# Fitting a minibinder to the MGS-like domain of PurH

How do you cover a greasy patch of helix and strand while also satisfying the charges and backbone groups around it? That was the problem posed by our target, the MGS-like domain of the bifunctional purine biosynthesis protein PurH from Pseudomonas aeruginosa.

The target sequence: TRLPIRRALISVSDKTGVVDFARELVALGVEILSTGGTYKLLRDNGISAVEVADYTGFPEMMDGRVKTLHPKVHGGILGRRDLDGAVMEQHGIKPIDLVAVNLYPFEATVARPDCDLPTAIENIDIGGPTMVRSAAKNHKDVAIVV

The starting 87-residue minibinder: MSLREIRRRKREMEAAFEDLFRAMRRGASEAVIAALEAARDRAFRNLKRVGGIKAATRVAVRNIFEFMEEKQRGLIRPRIFFFPKGN

Computed backbone of the complex, before any changes:
């Protein structure tokens, strides 16, 4: 049976329900990619997941600022399934069919009474919004879960 | 909570998703889609309350797969699918 979602990247700040979500995806044969605290939570709950650093072969660096900004991640999201298959295969880029992220707005972070400038800077989320932009650009082939 | 109530809420959530997909197939307005998404979110919360997060999540995931299948077969236009709000 053809599987419309074969690979999902899950990286959420709000962990509510994420273990059950990932468990149901794995039960349907979906490979899970994840990062950071989401990966640790899934692993600790027995969910088969691949850390993005292992998936790309490129380590998470610069205090986590560089983890999902890799051609294997964004190429997997952006690759048009009807047009880009040959170039994706040539470069080892596999489709990522579902992107699950929570968007964490910067304004809400800096409005907190306990937020100082170093905290505000480290709470500028780049990876999540960039993946959502890639998935939206390729909305024909990729589900965005927010 | 009884298994009968869980089954009833499951059928209600599945019906809410079917209404949403039917509207997407016919090209309904964004206002209609938003209203049906709100109804879906309520059905999700109702199932979660009686059957727990596991039961509600299972239905939602199956409906994400159906959404992708319909999109891939050209039955509905490509569009963003938002996961039901659970609170």
């Amino acid at each position: 049976t053809r599987l419309p979602i074969r690979r999902a990247l899950i990286s959420v700040s709000d962990k509510t329900g994420v273990v059950d979500f990932a468990r149901e995806l794995v039960a349907l044969g979906v490979e899970i990619l994840s990062t950071g605290g989401t990966y640790k939570l899934l692993r600790d709950n027995g969910i088969s997941a691949v850390e993005v650093a292992d998936y790309t072969g490129f380590p998470e660096m610069m205090d986590g600022r560089v983890k999902t900004l890799h051609p294997k991640v964004h190429g997997g999201i952006l690759g048009r399934r009807d047009l880009d298959g040959a170039v994706m295969e040539q470069h080892g880029i596999k489709p990522i069919d579902l992107v699950a992220v929570n968007l964490y707005p910067f304004e809400a972070t800096v409005a907190r009474p306990d937020c100082d400038l170093p905290t505000a800077i480290e709470n500028i989320d780049i990876g999540g919004p960039t993946m959502v932009r890639s998935a939206a650009k390729n909305h024909k082939d990729v589900a965005i879960v927010v | 909570m009884s298994l009968r109530e869980i089954r009833r809420r499951k059928r209600e959530m599945e019906a809410a998703f079917e209404d949403l997909f039917r509207a997407m197939r016919r090209g309904a307005s964004e206002a209609v889609i938003a209203a049906l998404e709100a109804a879906r979110d309520r059905a999700f919360r109702n199932l979660k309350r009686v059957g727990g997060i596991k039961a509600a999540t299972r239905v939602a995931v199956r409906n994400i797969f159906e959404f992708m299948e319909e999109k891939q077969r050209g039955l509905i236009r490509p569009r963003i699918f938002f996961f039901p709000k659970g609170n």

None of these binders was made or assayed; structures and outcomes alike were computed.

## R58K+V61W

We began on the binder's third helix, where R58 formed a salt bridge with target E24, and V61 sat against target F21 and E24. Set against the start, R58K+V61W was predicted to bind far less well.

No reliable pose emerged. Tryptophan may have been too bulky, though lysine could also have weakened the salt bridge. The start remained the current lead.

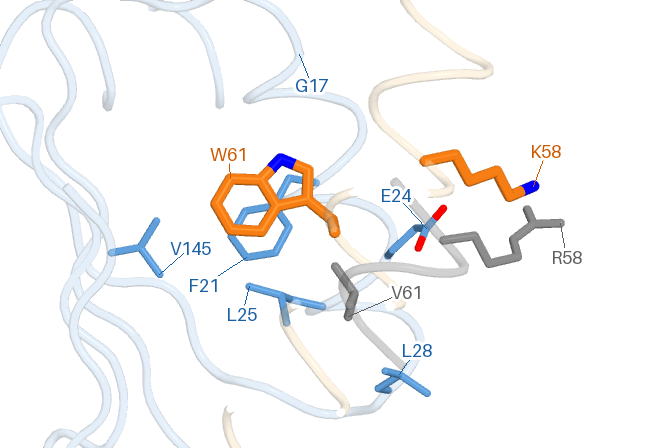
R58K+V61W near target F21 and E24, with old side chains gray, new ones orange and target residues blue. Throughout, dashed lines are the polar contacts of just the one model drawn; the discussion ignores those that don't recur across predictions.

## I64L+M68Q

Along the same helix, I64 touched target F21, and M68 lay against target P4, I5 and A143. Here was the call for I64L+M68Q: predicted binding was up.

L64 reached target I5, F21, L98 and V145. Q68 kept methionine's contacts and added a hydrogen bond to the target's D141 backbone. Better hydrophobic fit, the new amide or both could explain the gain. This mutant became the current lead.

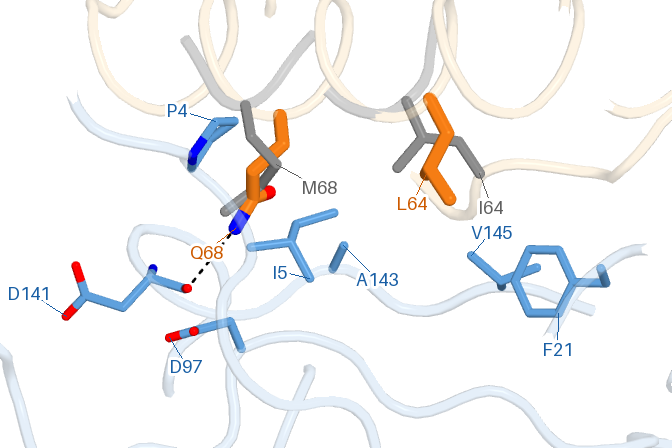
I64L+M68Q among target I5, F21, D141 and V145.

## V61W+F82Y+F83L

This mutant changed V61, beside target F21 and E24, and two binder loop residues: F82, on target V146, and F83, on target F21 and V145. Our model estimated that the trio greatly diminished binding.

The binder could not be placed with confidence. V61W, shared with the first mutant, was a suspect, but was never tried alone.

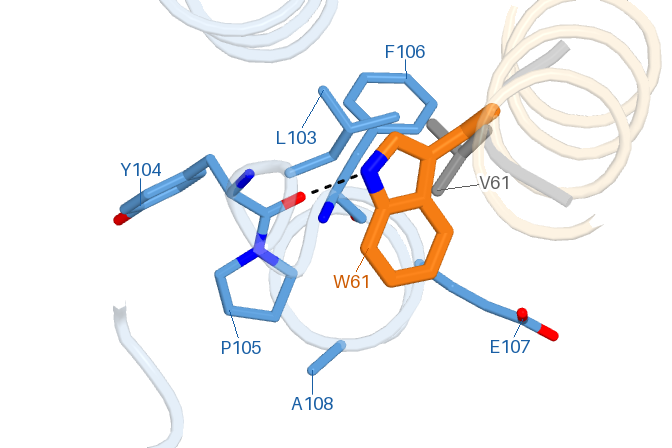
V61W with the old binder overlaid on the new pose, near target L103, Y104 and F106.

## F83W

Binder F83 leaned on target F21 and V145, and its backbone hydrogen-bonded to that of target V146. The F83W mutant was expected to bind about as strongly as the current lead.

Tryptophan kept those interactions and also reached target L103 and Y104. There was apparently room for a larger ring but little reward, so phenylalanine stayed.

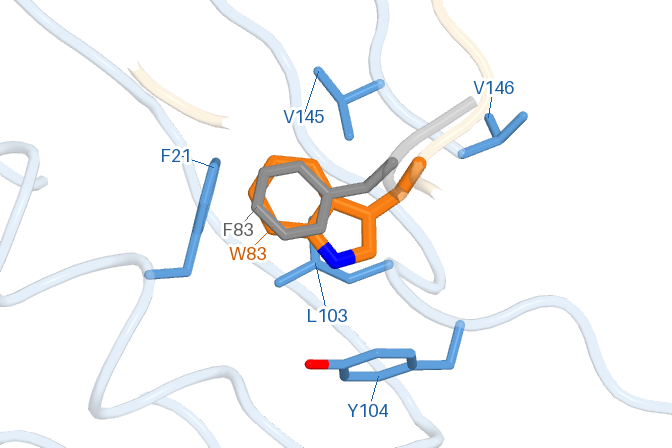
F83W beside target F21, L103, Y104 and V145.

## E69L+K71T+Q72F

On helix 3, E69 and Q72 only grazed the target, while K71 hydrogen-bonded to the backbone of target H139 and V142. Compared with the current lead, this mutant's modelled binding was far inferior.

It found no convincing pose. Threonine was plausibly too short to reach those backbone groups, although the two new hydrophobic residues may have shared the blame.

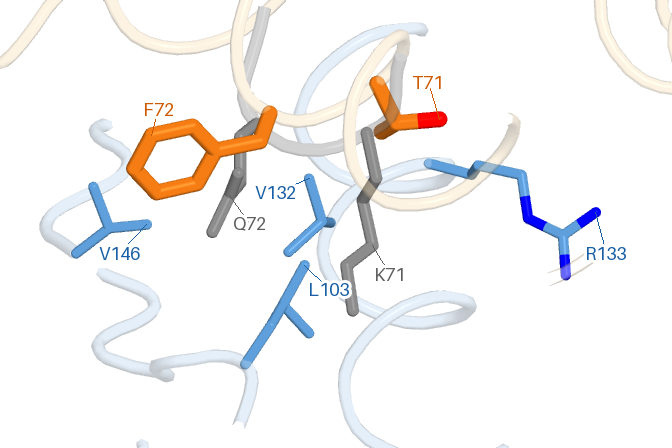
K71T+Q72F with the old binder overlaid on the new pose, near target L103, V132 and R133.

## R26N+F83W

R26, on the binder's first helix, had no lasting target contact, while F83 rested on target F21 and V145. The call for R26N+F83W: computed binding was flat.

N26 made no lasting contact either, and W83 kept phenylalanine's partners. Elsewhere, small gains may have offset losses that included binder R58's salt bridge. Neither substitution was kept.

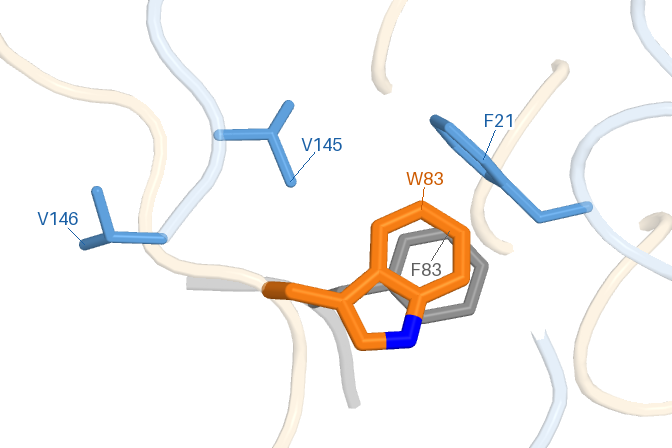
F83W against target F21, V145 and V146.

## K54R

K54, on helix 3, only brushed target E24. Our model estimated that K54R boosted binding.

Curiously, the arginine sat close to target R23, another positive charge, so the contacts did not explain the gain. K54R joined the current lead.

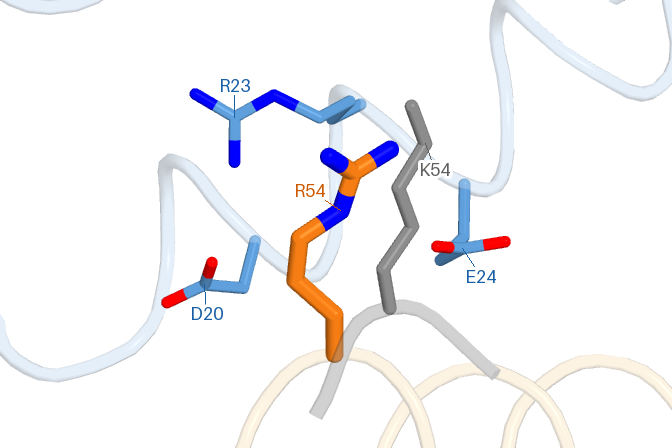
K54R beside target D20, R23 and E24.

## I53S+P78E+F82H

I53, on helix 3, lay against target D20. In the binder's loop, P78 touched target H139 and F82 touched target V146. The triple mutant was predicted to bind more strongly.

S53 hydrogen-bonded to target D20, E78 had no stable partner, and H82 stayed on target V146. Binder Q68 also gained hydrogen bonds to the backbone of target H139 and K140. A hydroxyl likely suited the aspartate better than a hydrocarbon did, but no substitution was isolated. All three were carried forward.

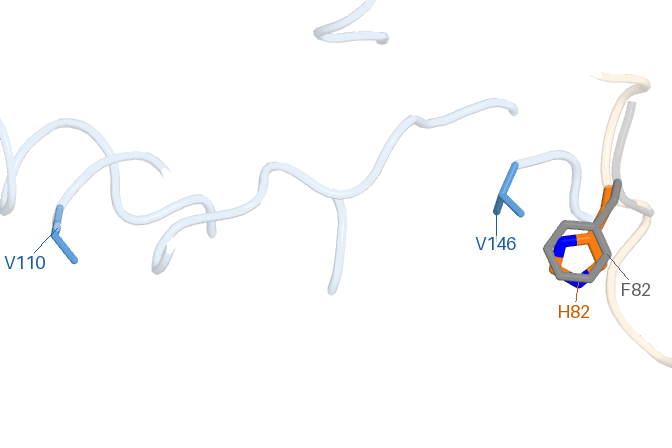
F82H near target V110 and V146.

## F65I+F81V

F65, on helix 3, covered target I5, L25 and L28, while binder F81 paired its backbone with target I144 and V146. Against the current lead, predicted binding of F65I+F81V was far inferior.

I65 touched target L3, P4, I5 and L28 but missed L25, and V81 lost the backbone pairing. Either thinner hydrophobic cover or a loosened loop could have accounted for the drop.

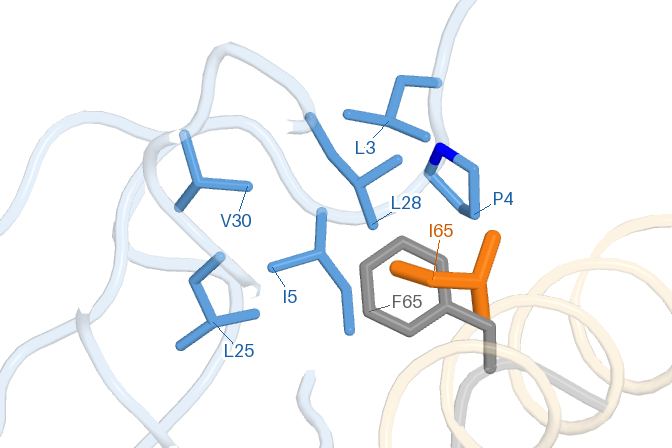
F65I among target P4, I5, L25 and L28.

## M1S+E78P+F83W

Neither the binder's terminal M1 nor its loop residue E78 held on to the target, while F83 lay on target F21 and V145. The prediction here: binding was flat.

S1 remained unengaged, the restored proline touched target H139 again, and W83 kept the existing contacts. Since F83W had looked neutral before, this suggested that P78E contributed little earlier. The current lead stood.

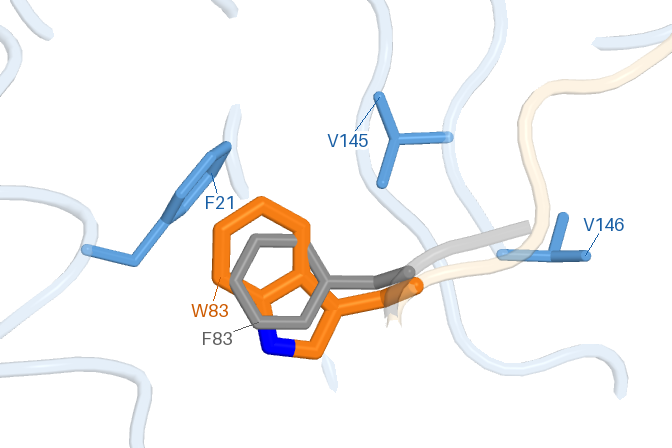
F83W with target F21, V145 and V146.

## E69K+I80V

Binder E69 now skimmed target T1, and loop residue I80 rested on target I144 and V146. Our model estimated that E69K+I80V left binding essentially unchanged.

K69 found no regular partner, and valine kept both of isoleucine's. The charge reversal seemed too peripheral to matter, and the trim too modest. Neither was adopted.

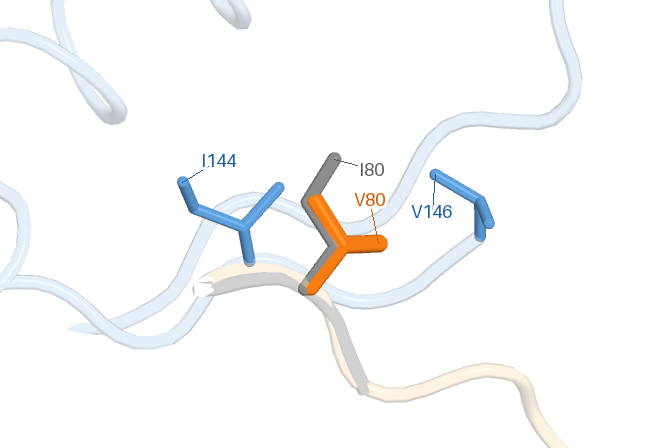
I80V against target I144 and V146.

## T57H+F81W

T57, on helix 3, nestled among target D20, F21 and E24, and binder F81 made backbone bonds to target I144 and V146. This mutant was expected to bind much less strongly.

W81 kept those bonds and touched target V145. H57 left target E24 and hydrogen-bonded to the target's G17 backbone, while binder Q68 lost its bonds to target H139 and K140. Added bulk at either position may have shifted the helix.

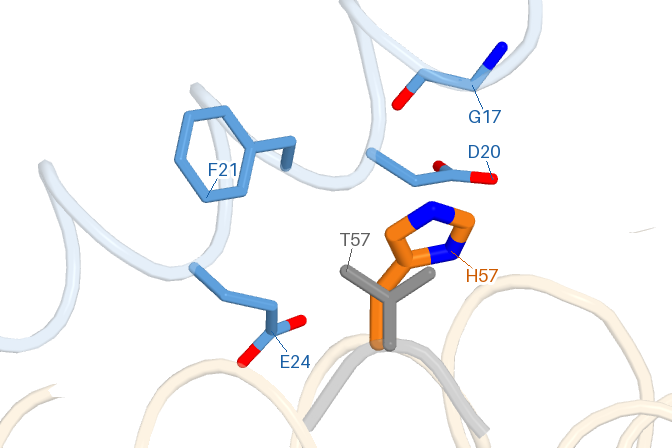
T57H among target G17, D20, F21 and E24.

## T57I

Here binder T57, with its contacts to target D20, F21 and E24, changed alone. Set beside the current lead, T57I showed slightly inferior computed binding.

Isoleucine retained only target D20, and binder S53 lost its hydrogen bond there. The smaller, polar threonine probably fitted better between the two acids.

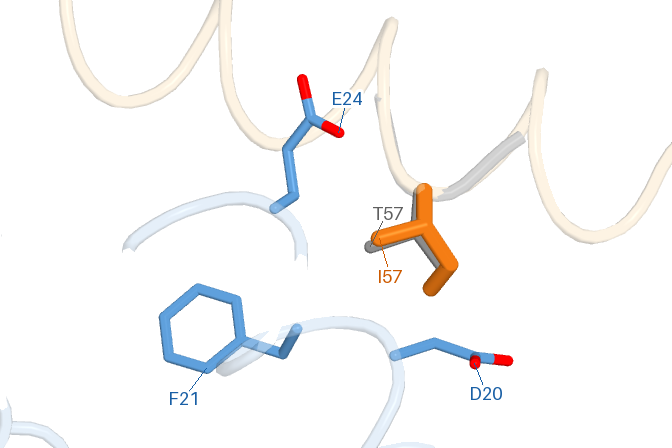
T57I beside target D20, F21 and E24.

## Q68L+Q72W

On helix 3, Q68 hydrogen-bonded to the backbone of target H139 and K140, and Q72 to that of target K140. The call for Q68L+Q72W: predicted binding was sharply down.

No dependable pose remained. Leucine cannot make those bonds and tryptophan is a bulky stand-in for an amide, so lost polar anchoring was a likely cause.

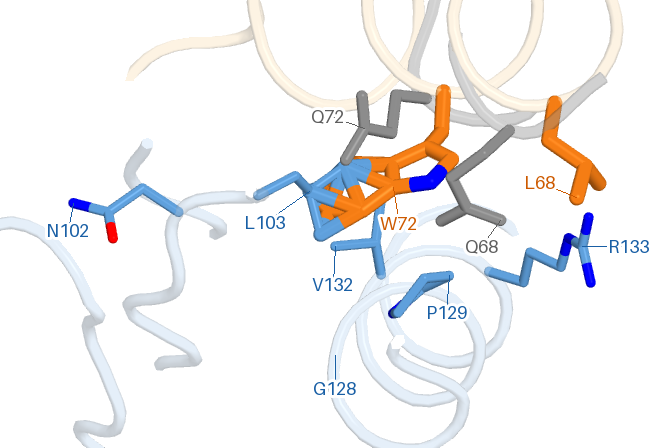
Q68L+Q72W with the old binder overlaid on the new pose, near target L103, P129 and R133.

## I53S+K54R+I64L+M68Q+P78E+F82H

The best design overall carried these substitutions and was predicted to bind far better than the start, with a confidently modelled interface.

Its sequence: MSLREIRRRKREMEAAFEDLFRAMRRGASEAVIAALEAARDRAFRNLKRVGGSRAATRVAVRNLFEFQEEKQRGLIRERIFHFPKGN

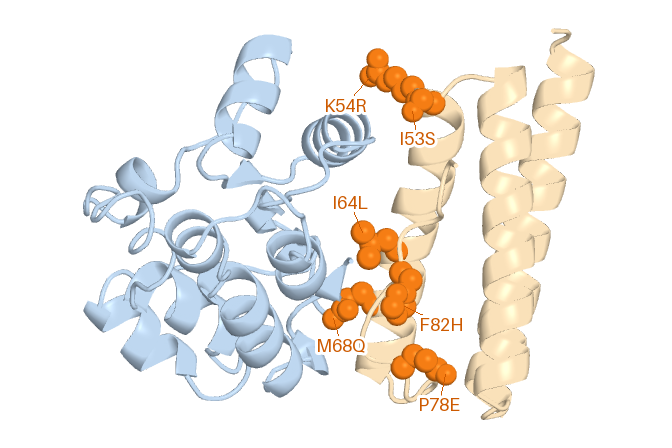
The final complex, with the target pale blue, the binder pale orange and side chains that differ from the start as orange spheres.

So what did this target want? The predictions favored a hydrophobic center, with binder V61, L64, F65 and F83 covering the patch around target F21, L25 and V145. Beside target D20 and E24, they favored small hydroxyl side chains at binder positions 53 and 57 and arginines at 54 and 58. Farther along, long hydrogen-bond donors, binder Q68, K71 and Q72, met the target backbone from H139 to V142, while the binder's loop paired its backbone with target I144 and V146.

Tryptophan at binder position 83 and valine at 80 were tolerated without benefit. Mostly through combined substitutions, the predictions argued against bulk at 57 and 61, shrinking the aromatics at 65 and 81 together, and trading the long donors for short or greasy side chains.